Engineer: The target is a DUF4174 domain-containing protein from Rhodobacterales: MIRRTALALIGFFTLTAGIGAAQGAETPSLDEPIRPAGDTTLDEFLWLKRPLLVFADNPSDPRYVQQMQLITERIDVLVDRDVVVITDTDPAARSPIRRAMRPRGFMLMQLAKDGSVIIRKASPWDVREITRSIDKQPLRQQEVRDRRDALREP

The starting design is an 89-residue minibinder: NNEEHKQYVKDLIEVLKEIIEKYGKKSPQAKKKAEELLKKVENGDLDEKAVQWQAGLVLSSVRDVSNDKKTDNIIRELMALVMAVLKTQ

In silico complex, binder last:
């Protein structure tokens, strides 16, 4: 049974984008751990993922290169925490995510699932520092408890 | 409006029951979290932060046991319905 509400929600979200392209556009896969910002909005990740935003003015910025190397080396621990890495190295494209966050130069931001910013840094950070910040969040702690409880009880 | 809200609530209840049916055997946690959210919705207990928190736990529990495209679709639908219910109340 196909619910009619999914189609009606496009009209409900007219305030979020003010454009009709979202209905005809392919929804980004939730399984892609690293992707460019493109036309995606942060609302598409709300309560689904923890966006890790990596901004730079160009892809050759040494801080961007270093940060992406750190991320790539430990992407598995980020994915385990439902992190999605969103890159934006083209200010001129004025992506919806860049417009919402208004970064200057290199900027690293980690968002919680509720959209709040828990990390905002102008220099590269080790993935261990990023995961430590996520692991302090109450929702993450509950997710870990639920996984542990699932293993104990059939 | 009020009729739109009632339809969103009905659809949200249907999605939650579908999640319990499709994922409940594989994931006792997904069943538990979905049943808790279902109870809140059926009782009209629609506190915005509490409902969103619980929806997040449902999604996380389902994701732990399934990653296919059908799961992506139902997770996105669940969250969209939750937001629609909260905005129209």
């Amino acid at each position: 049974m196909i619910r009619r509400t999914a189609l009606a929600l496009i009209g409900f979200f007219t305030l979020t984008a003010g454009i009709g392209a979202a209905q005809g556009a392919e929804t980004p896969s939730l399984d892609e751990p690293i992707r460019p910002a493109g036309d995606t909005t942060l609302d598409e990740f709300l309560w689904l993922k923890r966006p890790l935003l990596v901004f730079a003015d160009n892809p050759s910025d040494p801080r961007y290169v270093q940060q992406m190397q750190l991320i790539t080396e430990r992407i598995d621990v980020l994915v385990d925490r439902d992190v999605v890495v969103i890159t934006d190295t083209d200010p001129a494209a004025r992506s919806p995510i860049r417009r919402a966050m208004r970064p200057r130069g290199f900027m690293l931001m980690q968002l919680a699932k509720d959209g709040s910013v828990i990390i905002r840094k102008a220099s590269p950070w080790d993935v261990r520092e990023i995961t430590r910040s996520i692991d302090k969040q109450p929702l993450r702690q509950q997710e870990v408890r639920d996984r542990r409880d699932a293993l104990r009880e059939p | 409006n009020n009729e739109e809200h009632k339809q969103y609530v009905k659809d949200l209840i249907e999605v939650l029951k579908e999640i319990i049916e499709k994922y409940g055997k594989k994931s006792p946690q997904a069943k538990k979290k979905a049943e808790e959210l279902l109870k809140k919705v059926e009782n009209g207990d629609l506190d915005e932060k509490a409902v969103q928190w619980q929806a997040g736990l449902v999604l996380s529990s389902v994701r732990d046991v399934s990653n296919d495209k059908k799961t992506d679709n139902i997770i996105r639908e669940l969250m969209a319905l939750v937001m629609a219910v909260l905005k129209t109340q």

How does it sit?

Analyst: All structures and outcomes here come from computation, not measurement. Binder helix 3 lies against target Trp47, Leu48 and the helix running from Pro138, which binder helix 2 meets at Asp146 and Ala150. Helix 4 follows the target loop around Leu30, and helix 1 reaches target Arg3.

Engineer: What does I75L do in helix 4?

Analyst: It brings a large predicted gain and becomes the parent. Either side chain only grazes target Leu48, but binder Leu59 now meets target Trp47, and binder Asp72 hydrogen-bonds to the backbone of target Leu30. The benefit may be indirect, through how the helices settle.

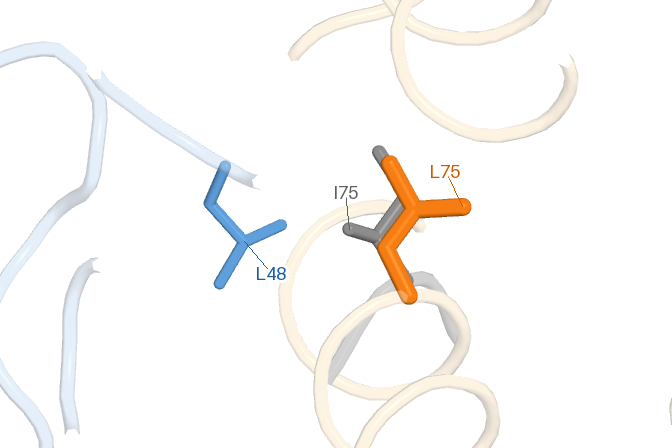
I75L beside target Leu48, with the old side chain gray, the new one orange and target residues blue. These views use one predicted model apiece and draw its polar contacts as dashes; the discussion ignores those that don't recur across predictions.

Engineer: And W53F, in helix 3?

Analyst: That ranks worse. Both rings rest on target Pro138 and Leu139, though the smaller may cover them less well. Binder Leu75 moves against target Leu48, but binder Asp72 loses its backbone hydrogen bond.

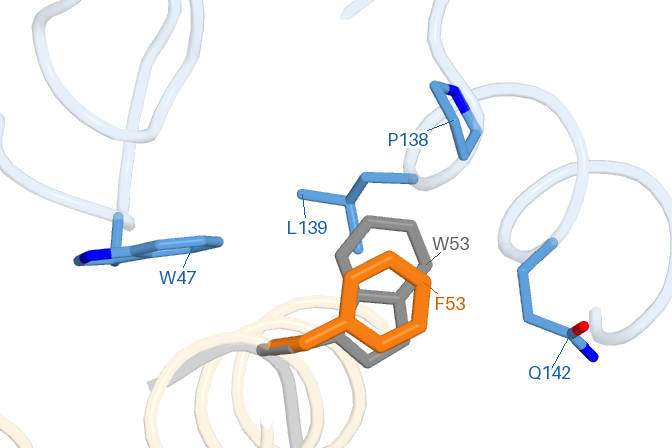
W53F with target Trp47, Pro138, Leu139 and Gln142.

Engineer: How about V15D+Q29Y, in helices 1 and 2?

Analyst: The pair comes out far behind in the prediction. Binder Asp15 forms a salt bridge with target Arg3, and binder Tyr29 keeps glutamine's contacts with target Asp146 and Ala150, yet the binder shifts position. Either mutation could be responsible.

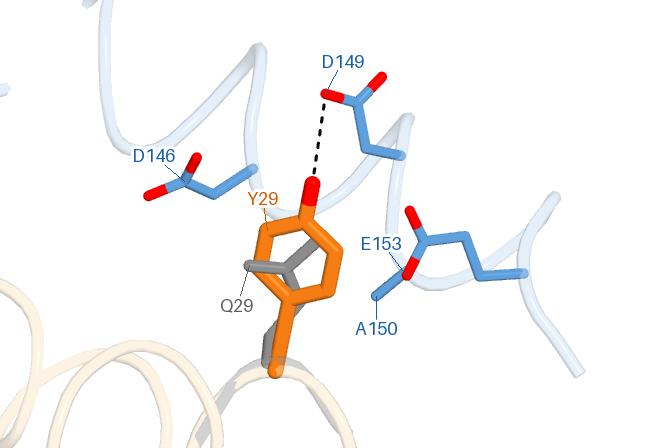
Q29Y with target Asp146, Asp149, Ala150 and Glu153.

Engineer: E14Q+R76L, in helices 1 and 4?

Analyst: A large predicted loss. Binder Arg76 lies along target Thr27, Pro28 and Leu30, hydrogen-bonding to the Pro28 backbone. Leucine cannot make that bond and meets target Leu48 instead, while binder Arg63 loses its salt bridge to target Asp31. Position 14 gives up only a faint touch on target Arg3, so R76L is the likelier cause, though not isolated.

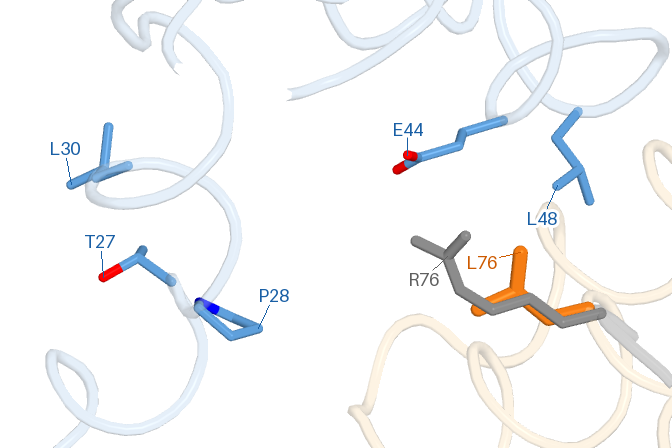
R76L with target Thr27, Pro28, Leu30 and Leu48.

Engineer: What about Q29E+N67S, in helix 2 and a loop?

Analyst: This step ranks far worse, and no reliable placement emerges. In the parent, Gln29 touches target Asp146 and Ala150, and binder Asn67 touches target Asp31. Glutamate might be repelled by Asp146, but its effect cannot be separated from the serine's.

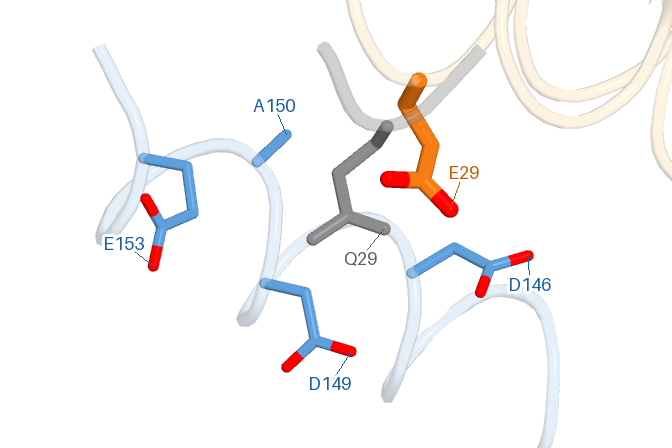
Q29E with target Asp146, Asp149, Ala150 and Glu153.

Engineer: Y8N, in helix 1?

Analyst: The prediction is about level, so the parent stays. Asparagine drops tyrosine's contacts with target Thr5 and Leu9, suggesting that they contribute little.

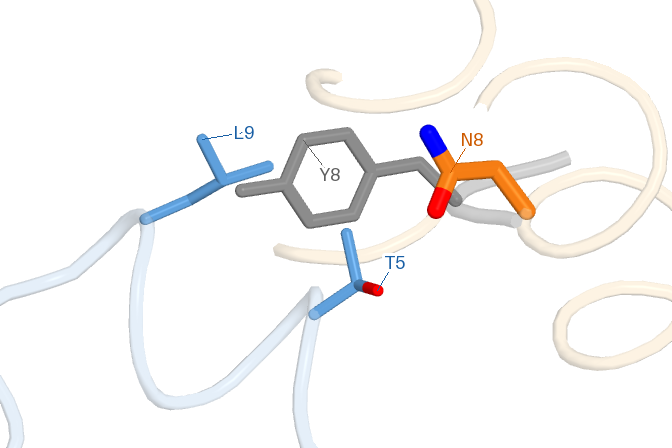
Y8N with target Thr5 and Leu9.

Engineer: How does Q29V+N67R fare?

Analyst: It is predicted to stabilize the complex, and both mutations carry forward. Valine keeps the contacts with target Asp146 and Ala150, while arginine turns a simple contact with target Asp31 into a salt bridge. Binder Asp72 loses its backbone hydrogen bond. The new charge pair plausibly helps, but neither mutation can take sole credit.

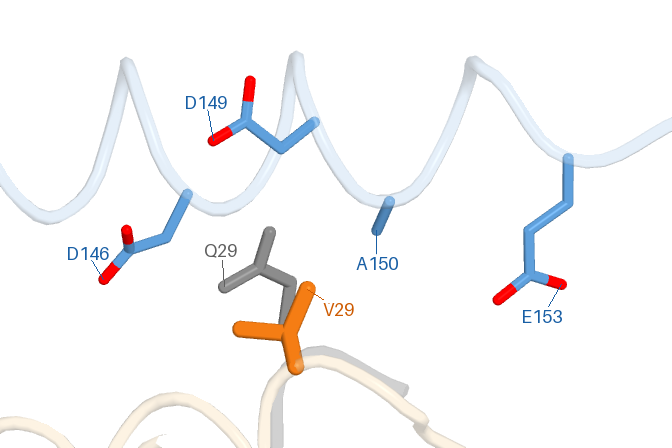
Q29V with target Asp146, Asp149, Ala150 and Glu153.

Engineer: And P28K, in helix 2?

Analyst: It ranks about the same and is not kept. Proline's contact with target Glu153 gives way to a hydrogen bond to the backbone of target Pro154, apparently an even trade.

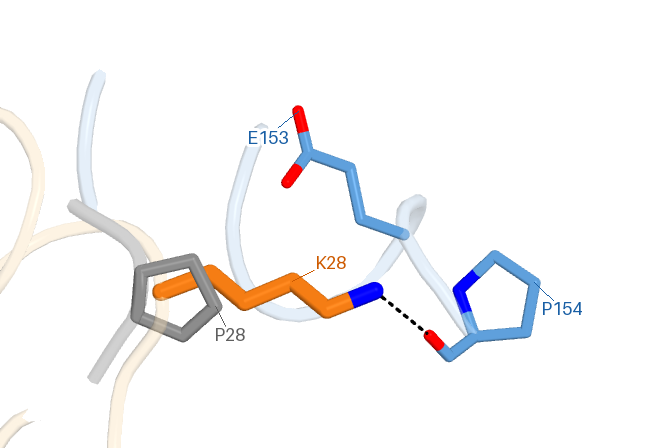
P28K with target Glu153 and Pro154.

Engineer: What does V29Y do?

Analyst: It is predicted to destabilize the complex greatly, leaving the binder's position uncertain. Valine fits against target Asp146 and Ala150, where a bulky ring may lack room. That would also fit the result for V15D+Q29Y.

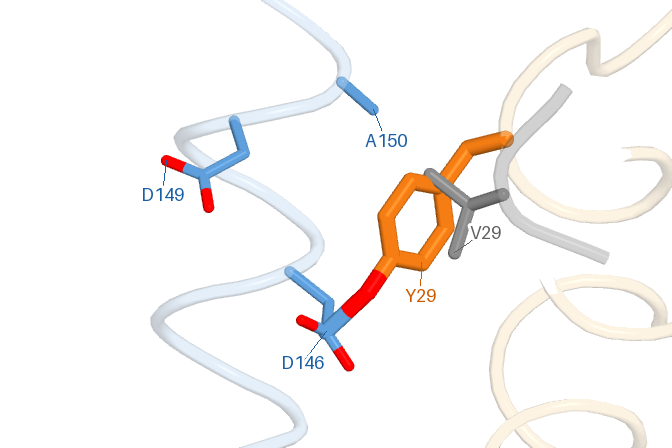
V29Y with target Asp146, Asp149 and Ala150.

Engineer: P28K+M83F, in helices 2 and 4?

Analyst: Essentially a tie, so the parent stands. Binder Lys28 only brushes target Glu153 and Pro154. Phenylalanine keeps methionine's contact with target Leu46 and adds target Phe12, without evident benefit.

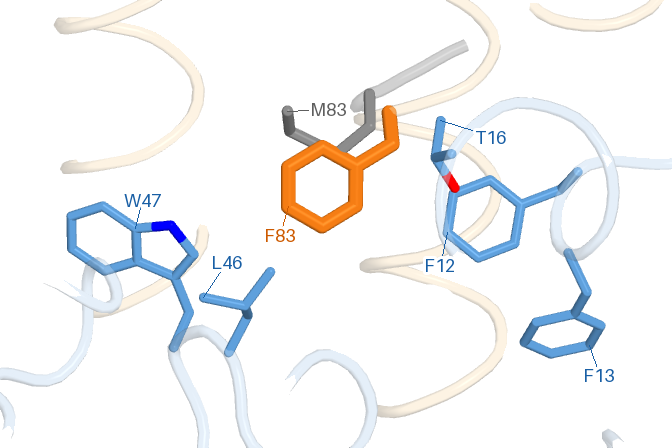
M83F with target Phe12, Phe13, Thr16, Leu46 and Trp47.

Engineer: What about L59F+E77I, in helices 3 and 4?

Analyst: The predicted loss is large. The binder shifts, with Phe59 touching target Leu30 and Leu48 in place of Trp47 and Leu48, and binder Met79 also leaves target Trp47. Isoleucine loses glutamate's slight touch on target Ala6. Crowding by the ring is plausible, but either mutation may contribute.

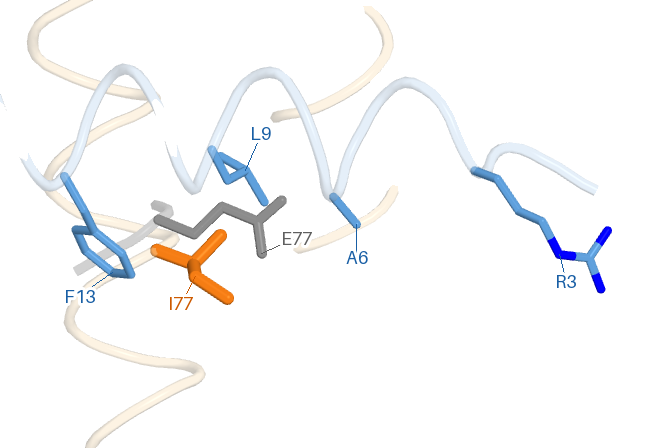
E77I with target Arg3, Ala6, Leu9 and Phe13.

Engineer: And M83F alone?

Analyst: The ranking hardly moves, and the parent is unchanged. Again the ring reaches target Phe12 as well as Leu46, so an extra hydrophobic contact need not improve a design.

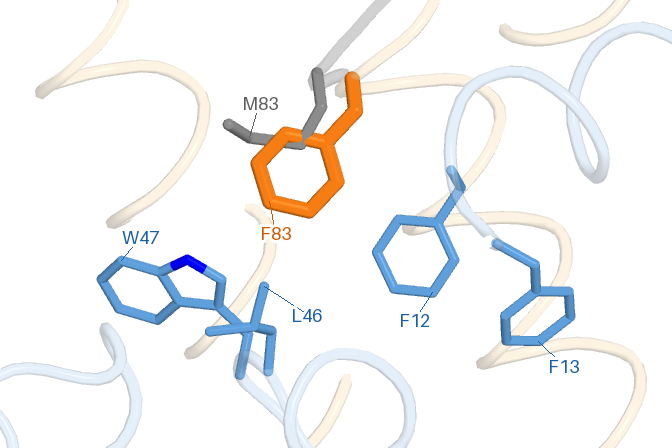
M83F with target Phe12, Phe13, Leu46 and Trp47.

Engineer: K33F, in helix 2?

Analyst: It comes out far behind in the prediction, with no dependable bound arrangement. Lysine forms a salt bridge with target Asp146, which an uncharged ring cannot replace. That pairing probably anchors helix 2.

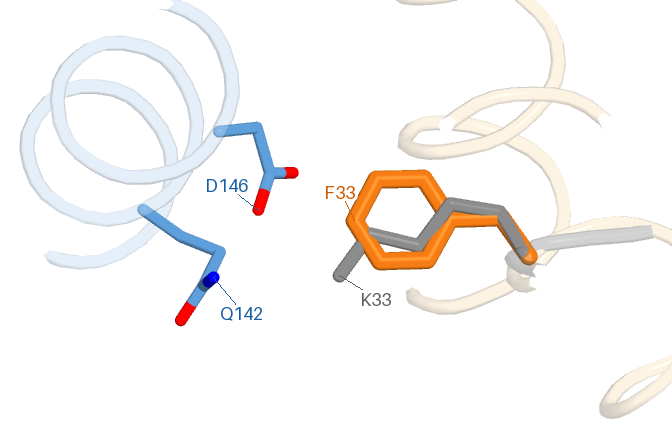
K33F laid onto the parent's pose, with target Gln142 and Asp146.

Engineer: K70E, in helix 4?

Analyst: There is no appreciable predicted change, and lysine stays. Neither side chain holds a lasting contact with the target, which likely explains why reversing the charge is tolerated.

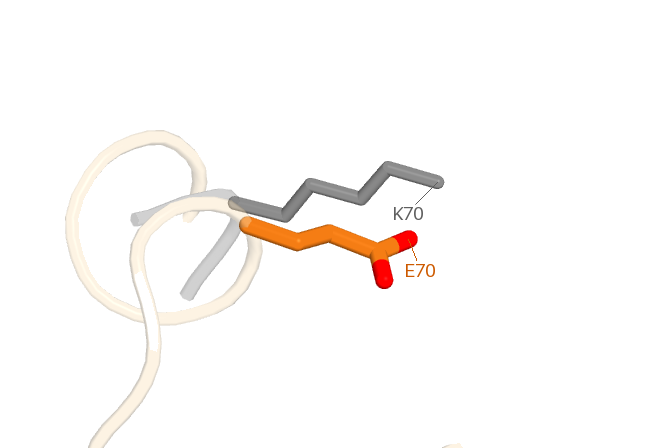
K70E, with no target residue near enough to draw.

Engineer: How does P28K+L59V fare?

Analyst: It ranks better and becomes the parent. Binder Lys28 skims target Glu153 and Pro154, while valine keeps leucine's contact with target Leu48 but releases Trp47. Binder Arg63 gains a salt bridge to target Asp82, and binder Asp72 regains its bond to the target Leu30 backbone. Since P28K alone is neutral, L59V probably drives the gain, perhaps by letting its neighbors settle closer.

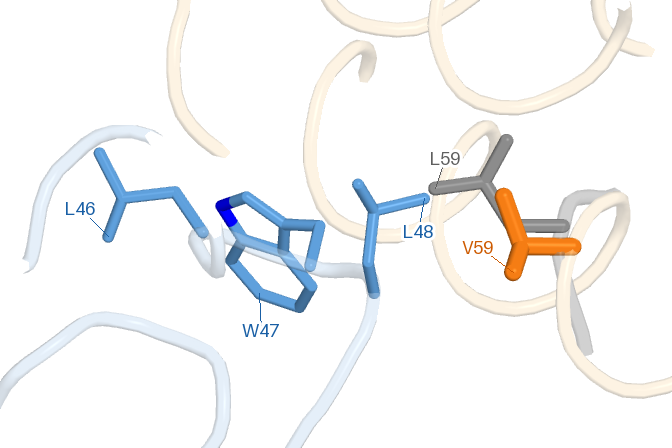
L59V with target Leu46, Trp47 and Leu48.

Engineer: Which design is best overall?

Analyst: The one carrying P28K+Q29V+L59V+N67R+I75L, which ranks far better than the start and has a confidently predicted interface: NNEEHKQYVKDLIEVLKEIIEKYGKKSKVAKKKAEELLKKVENGDLDEKAVQWQAGLVVSSVRDVSRDKKTDNILRELMALVMAVLKTQ

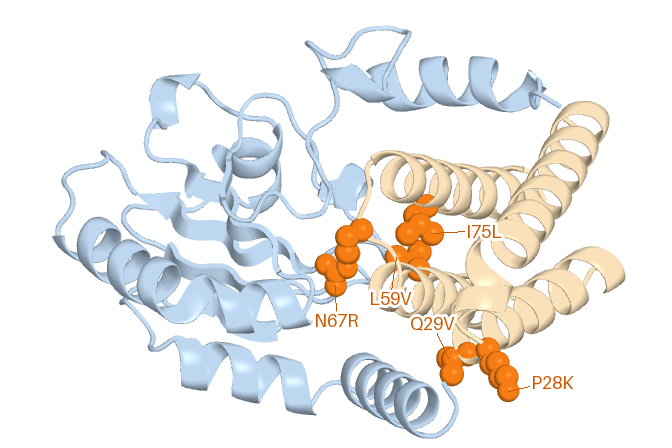
The final complex, with the target pale blue, the binder pale orange and side chains that differ from the start as orange spheres.

Engineer: What does this target want from a binder?

Analyst: The predictions favor positive side chains facing its aspartates: binder Lys33 at target Asp146, binder Arg63 at target Asp31 and Asp82, and binder Arg67 at target Asp31. They also favor keeping binder Arg76 along the target's Pro28 loop and binder Trp53 over target Pro138 and Leu139. Leucine is preferred to isoleucine at binder position 75, and compact valines suit 29 and 59, although each valine arrives with a second mutation.

They argue against tyrosine at 29 and phenylalanine at 33 or 53. Paired steps also cast doubt on glutamate at 29, a ring at 59 and leucine at 76. The mutations at binder positions 8, 28, 70 and 83 make little predicted difference on their own.